The target was the bacterial transcriptional regulator MraZ.

Target sequence: MFLGEFAHTIDEKGRLTVPAKFRADLAAGLVVTRSIDRCLAIYPMEEWEKLAEQVSGLPMTNRSARAFRRLVFANASDAIPDKQGRVLIPPSLREYARLDGDVVVTGLNTYVEVWNPDAWGEERERVEGDGGDIEEWAALGI

Starting binder: MTLEELLEGFSEEQKEAMRDLDRLANISDMIAVSEMAEIGKESPGVMDDKLMDLFFAILFSRR

Backbone model:
Amino acid sequence: MFLGEFAHTIDEKGRLTVPAKFRADLAAGLVVTRSIDRCLAIYPMEEWEKLAEQVSGLPMTNRSARAFRRLVFANASDAIPDKQGRVLIPPSLREYARLDGDVVVTGLNTYVEVWNPDAWGEERERVEGDGGDIEEWAALGI
Amino acid sequence: MTLEELLEGFSEEQKEAMRDLDRLANISDMIAVSEMAEIGKESPGVMDDKLMDLFFAILFSRR
């Protein structure tokens, strides 16, 4: 279970320090990949296998589903955190999500996202600050 | 185009599914895809090719 938002860094070698609260659940292995949201997604191996099974159930005749599979699976990289809880993020993934130095690590219960801080600020404003979104949530009873 | 305009011609069950998926996609693309895949497994008649194409078109257009 991944909860919370943490400010962290990627070092000069491209290593992301995993938040201490997330290390136990990622220690046995993880997969890092791209999301459409222009961030990185980090899954513990068990959750990655669940996602892969769900996506593999999508019809192979659907071109858009295949494009999503290429985005996510073709650039996926598995890793095991080192003794200091660091994970090397491949350069292509760092370029995709614009990760250099300061990053935001956020938990989404079953997986983790890694964001450029400015992009995270924009995403948070899009979700939380939009008056239309607030009215929509109220209609749902949230 | 608005979501409601894009939904013209879909059944009410399909429209409701897509409204829910659009709200989820505002939070996370990966969560929305997971839910879409589950709807397709549980209710294949709802998540047909046309609705799936619309879902991904909306998702990719946000980027």

Every structure and outcome here reflects a computer's prediction of the interface, not a laboratory measurement.

The first candidate, R23Q in the binder's helix 2, ranked worse than the start. Arg23 had no consistent contact with MraZ, and the variant with neutral glutamine could not be placed reliably, so the contacts did not explain the loss.

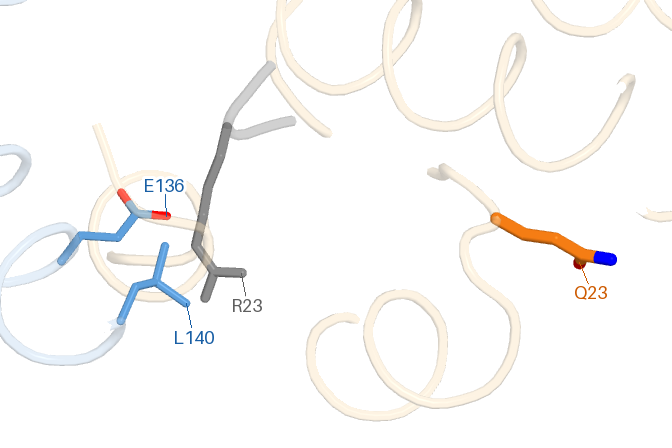
R23Q is overlaid on the earlier pose, with the old side chain gray, the new one orange, and target Glu136 and Leu140 blue. Here and below, any dashes link polar atoms that lie close in one sampled model; only those that persist from model to model count as bonds in the text.

D49T, in helix 4, was predicted to be harmful. Asp49 had only grazed the target's loop residues Pro59 and Asn62, and with threonine the pose became uncertain. Threonine's branched side chain may have suited the helix poorly.

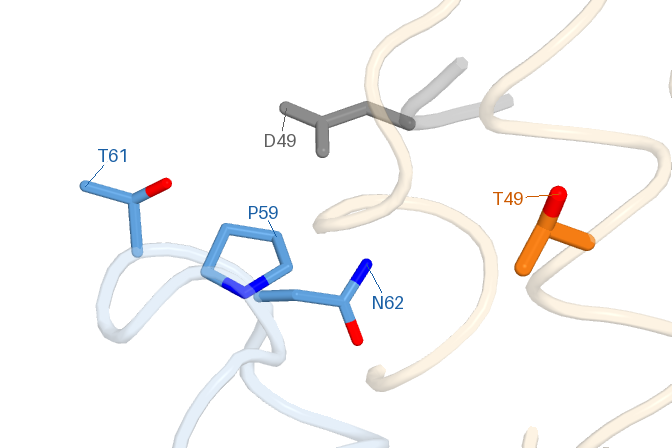
D49T is overlaid on the earlier pose beside target Pro59, Thr61 and Asn62.

With S34Y, in helix 3, the modelled interaction got weaker. Ser34 had hydrogen-bonded to target Gln54. No dependable pose emerged for tyrosine, whose large ring perhaps could not fit where the small serine had.

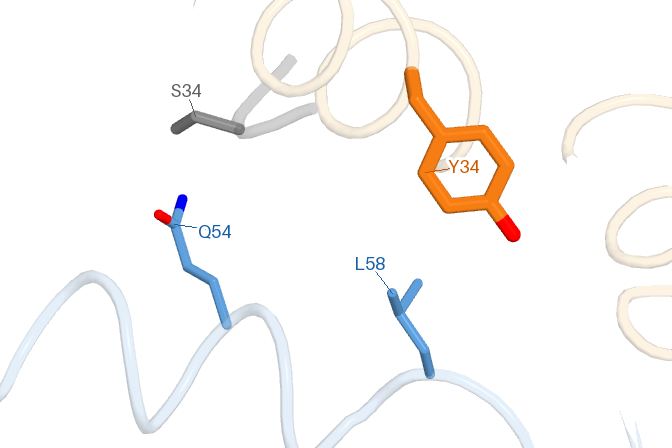
S34Y is shown on the earlier pose with target Gln54 and Leu58.

The helix 2 replacement N26V was inferior by the score. Asn26 had lightly brushed target Glu123, Arg126 and Val127. Nonpolar valine may have been a poor match for these mostly charged neighbors, though its placement was unresolved.

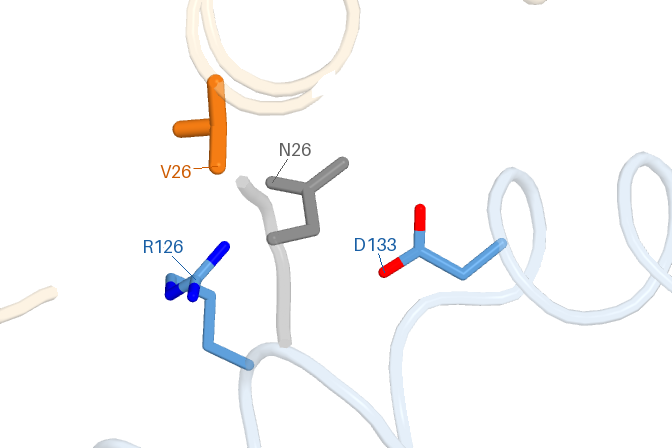
N26V is superimposed on the earlier pose near target Arg126 and Asp133.

Pairing S28R, in the loop before helix 3, with F60I, in helix 4, brought a predicted loss. Ser28 had hydrogen-bonded to target Tyr111, while Phe60 had rested against target Ile36, Ala67 and Phe68. The variant had no reliable pose, and either arginine's bulk or the missing aromatic ring could have been responsible.

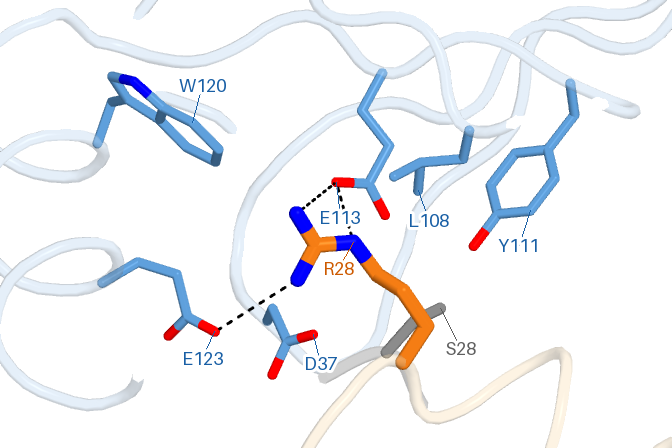
S28R is shown among target residues including Asp37, Tyr111 and Glu113.

R23S ranked worse than the start, which remained the current lead. Like glutamine, serine removed a positive charge from helix 2 and left the pose uncertain, again with no lost contact to account for it.

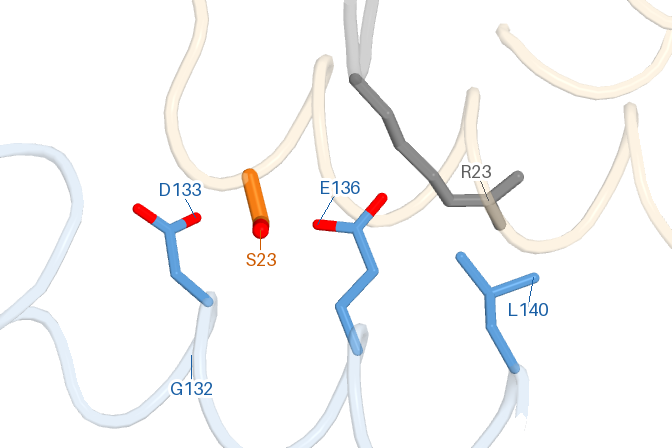
R23S is overlaid on the earlier pose near target Asp133, Glu136 and Leu140.

V33I in helix 3 and D49H in helix 4 were together predicted to be harmless, ranking about level with the current lead. Isoleucine kept valine's contact with target Phe68, and histidine lay more fully against target Pro59, Thr61 and Asn62. Binder Asp29 also gained a hydrogen bond to target Ser35. The added contacts brought no advantage, and neither replacement was kept.

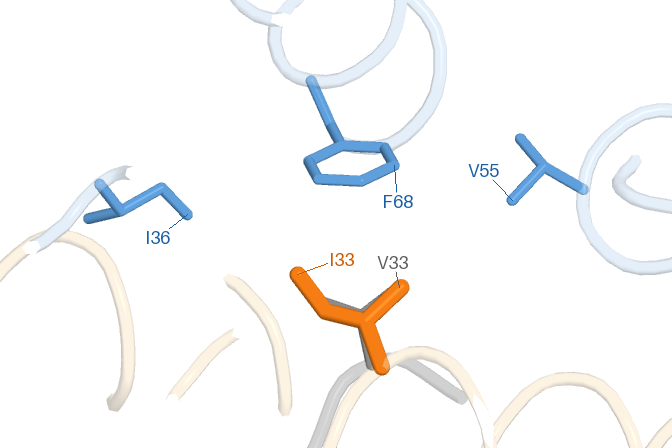
V33I is shown with target Ile36, Val55 and Phe68.

The candidate combining R23I and S34Q was inferior by the score. It removed the helix 2 arginine and lengthened the side chain that had bonded to target Gln54. Without a trustworthy pose or separate tests, the two effects could not be untangled.

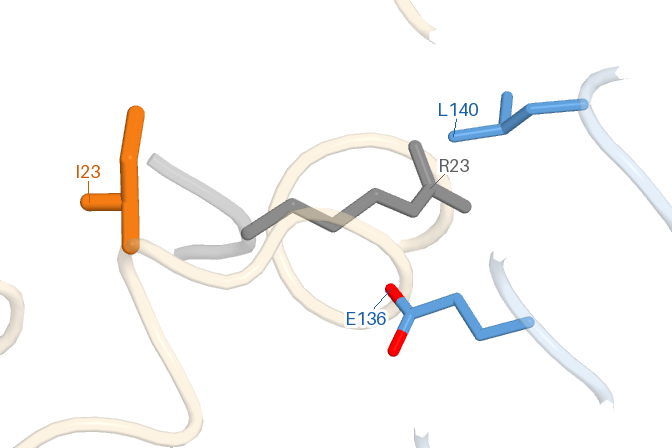
R23I is placed on the earlier pose beside target Glu136 and Leu140.

D29G, at the start of helix 3, produced a large predicted gain. Asp29 had touched target Ile36 and Asp37 and hydrogen-bonded to their backbone, but its negative charge sat close to those of target Asp37 and Glu113. Glycine shed the side chain and bonded to Asp37 through its own backbone. Relief from charge repulsion probably outweighed the lost packing, and this candidate became the current lead.

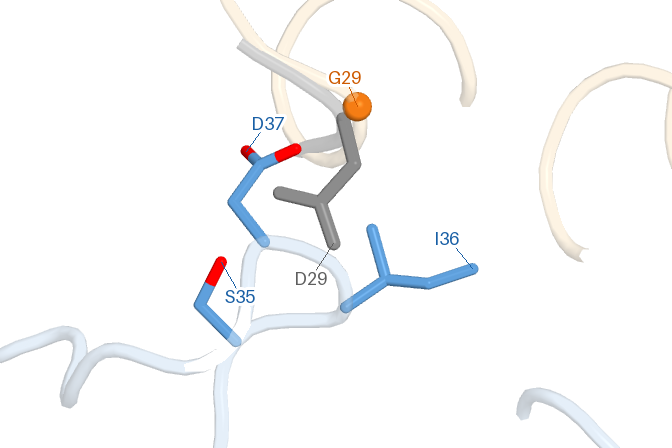
D29G is shown against target Ser35, Ile36 and Asp37.

Made on that new background, D53L in helix 4 ranked far worse. Asp53 had hydrogen-bonded to target Asn62, which leucine's side chain cannot do. Losing that bond was a plausible cause, although the variant's pose was unresolved.

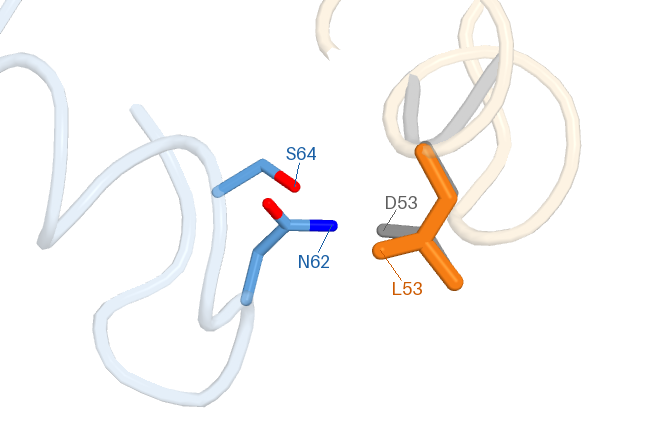
D53L is overlaid on the earlier pose with target Asn62 and Ser64.

R23A with F56L made the modelled interaction much weaker. In the current lead, Arg23 now lay against target Glu136 and Leu140, while Phe56 in helix 4 covered target Ser64, Ala65 and Phe68. Either smaller side chain could have given up useful packing, but the complex was too uncertain to tell.

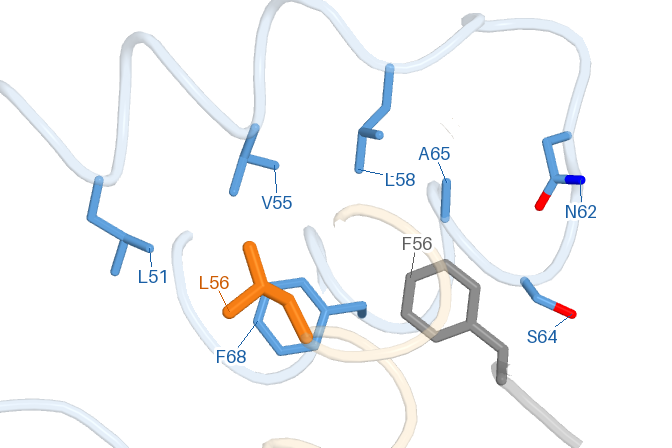
F56L is shown on the earlier pose amid target residues including Ser64, Ala65 and Phe68.

V33Y in helix 3 with M52L in helix 4 was far inferior by the score. Tyr33 kept the contact with target Phe68 and also reached Leu51 and Val55, and binder Leu59 newly met Phe68. Leu52 retained methionine's contacts with target Pro59 and Asn62 but lost Leu58. Tyrosine may have crowded the patch, or leucine may have lacked methionine's reach; touching more residues did not ensure a better fit.

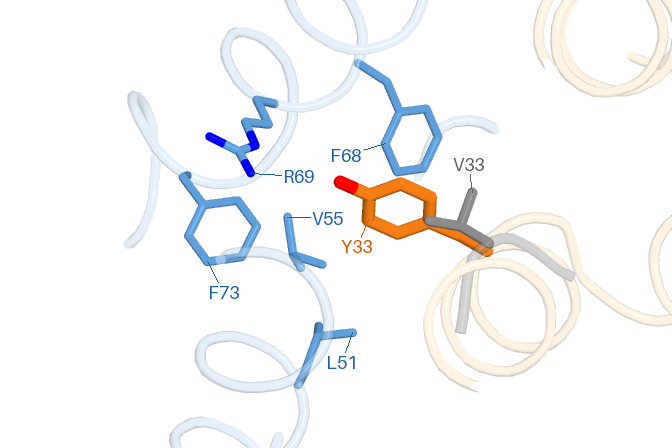
V33Y is shown with target residues including Leu51, Val55 and Phe68.

N26A with F60M gave a large predicted loss and no dependable pose. Asn26 had bonded to target Arg126 through its backbone, which alanine could in principle still do. Methionine put a flexible chain where Phe60's flat ring had met target Ile36, Ala67 and Phe68. Poorer packing was a possible cause, but neither replacement was tested alone.

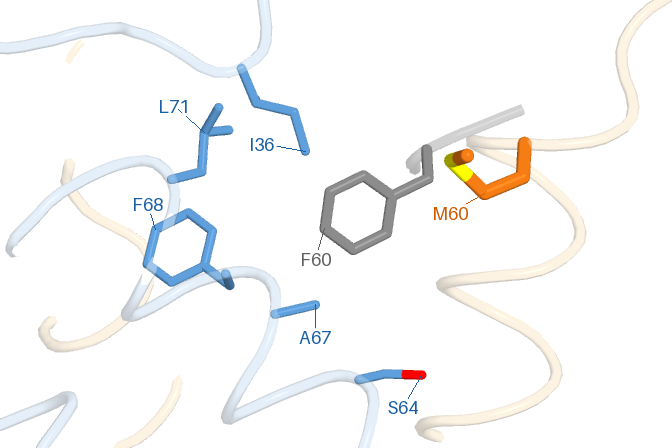
F60M is superimposed on the earlier pose near target Ile36, Ala67, Phe68 and Leu71.

E38S in helix 3 and D49L in helix 4 were jointly predicted to be very harmful. In the current lead, Glu38 hydrogen-bonded to target Gln54 and Asp49 to target Asn62. Serine may have been too short for the first bond, and leucine had no polar group for the second, though the new geometry remained uncertain.

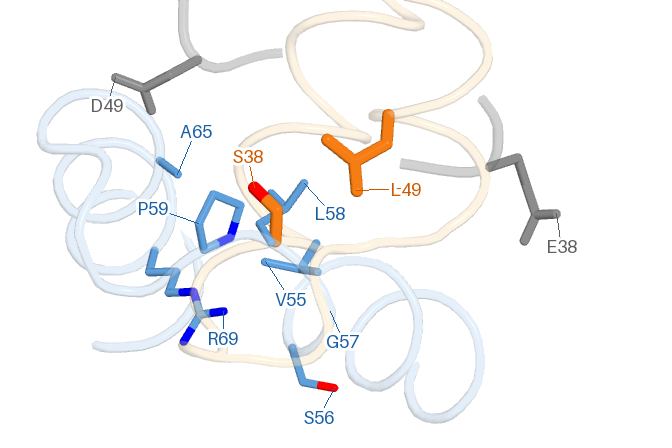
D49L and E38S are overlaid on the earlier pose near target Val55, Gly57, Leu58 and Pro59.

M52H ranked far worse than the current lead. Met52 had reached from helix 4 to the target's loop at Leu58, Pro59 and Asn62. The variant could not be positioned with confidence; a rigid, more polar ring probably matched this largely nonpolar surface less well.

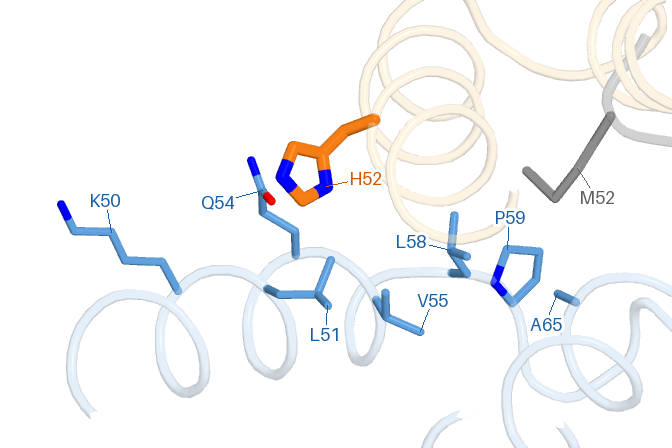
M52H is shown on the earlier pose with target residues including Val55, Leu58 and Pro59.

L24A in helix 2 with G40Y in helix 3 was superior by the score. Position 24 had no lasting target contact before or after. Gly40 had none either, but tyrosine settled against target Leu58 and Pro59. Binder Ala37 also picked up a contact with Leu58 as Met52 lost its own. Covering that loop with an aromatic ring may have helped, although the gain belonged to the pair. Both replacements joined the current lead.

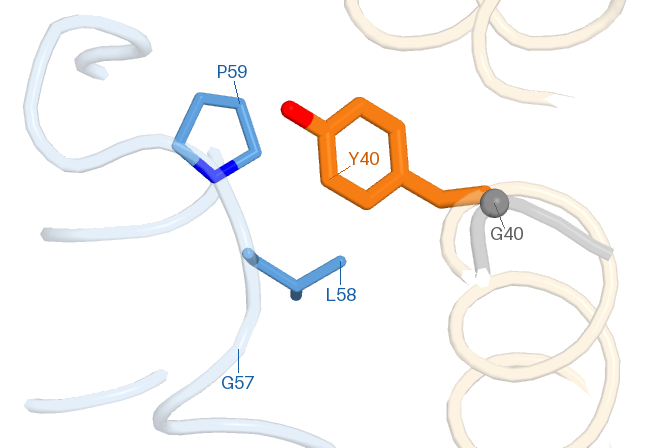
G40Y is shown beside target Gly57, Leu58 and Pro59.

M36V with E38V, both in helix 3, weakened the modelled interaction. Met36 had packed against target Leu58, which valine scarcely reached, although binder Met52 regained its contact there. Position 38 only skimmed target Gln54 before and after. Reduced packing or the cost of two valines in a helix could have explained the loss, and neither was kept.

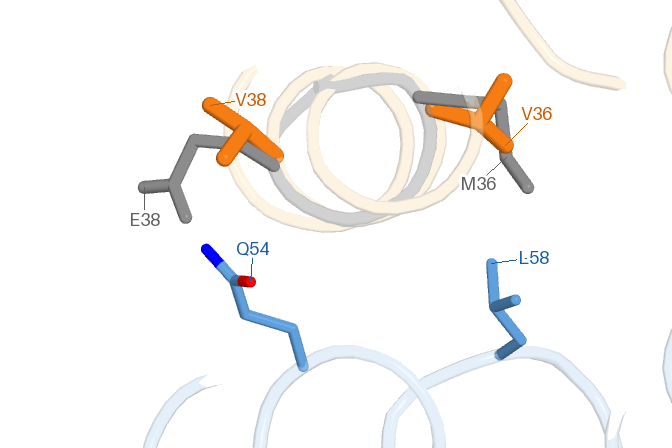
M36V and E38V are shown with target Gln54 and Leu58.

The best design overall carried L24A, D29G and G40Y. It ranked far better than the start, and its interface was predicted with confidence.

Final binder: MTLEELLEGFSEEQKEAMRDLDRAANISGMIAVSEMAEIYKESPGVMDDKLMDLFFAILFSRR

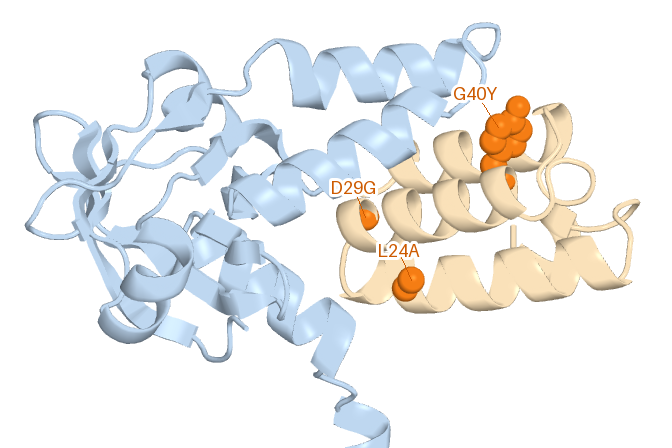
The whole final complex is shown with the target pale blue, the binder pale orange, and side chains that differ from the start as orange spheres.

The predictions favored a binder with a hydrophobic core on helices 3 and 4. Met30, Val33 and the aromatic Phe56 and Phe60 gathered around target Phe68, with Leu59 on target Ile36 and Ile31 on target Tyr111. Met36, Ala37, Tyr40 and Met52 covered the target's loop at Leu58 and Pro59, where flexible methionines and an aromatic ring appeared well suited. Polar side chains supplied hydrogen bonds, from binder Asn26, Ser28, Ser34 and Asp53 to target Arg126, Tyr111, Gln54 and Asn62, respectively.

The clearest predicted gain came from glycine at binder position 29, which suggested keeping negative charge away from target Asp37 and Glu113. The rankings also favored retaining Arg23, and argued against valine at 26, a bulky ring at 34, threonine at 49, histidine at 52 and leucine in place of the hydrogen-bonding aspartate at 53.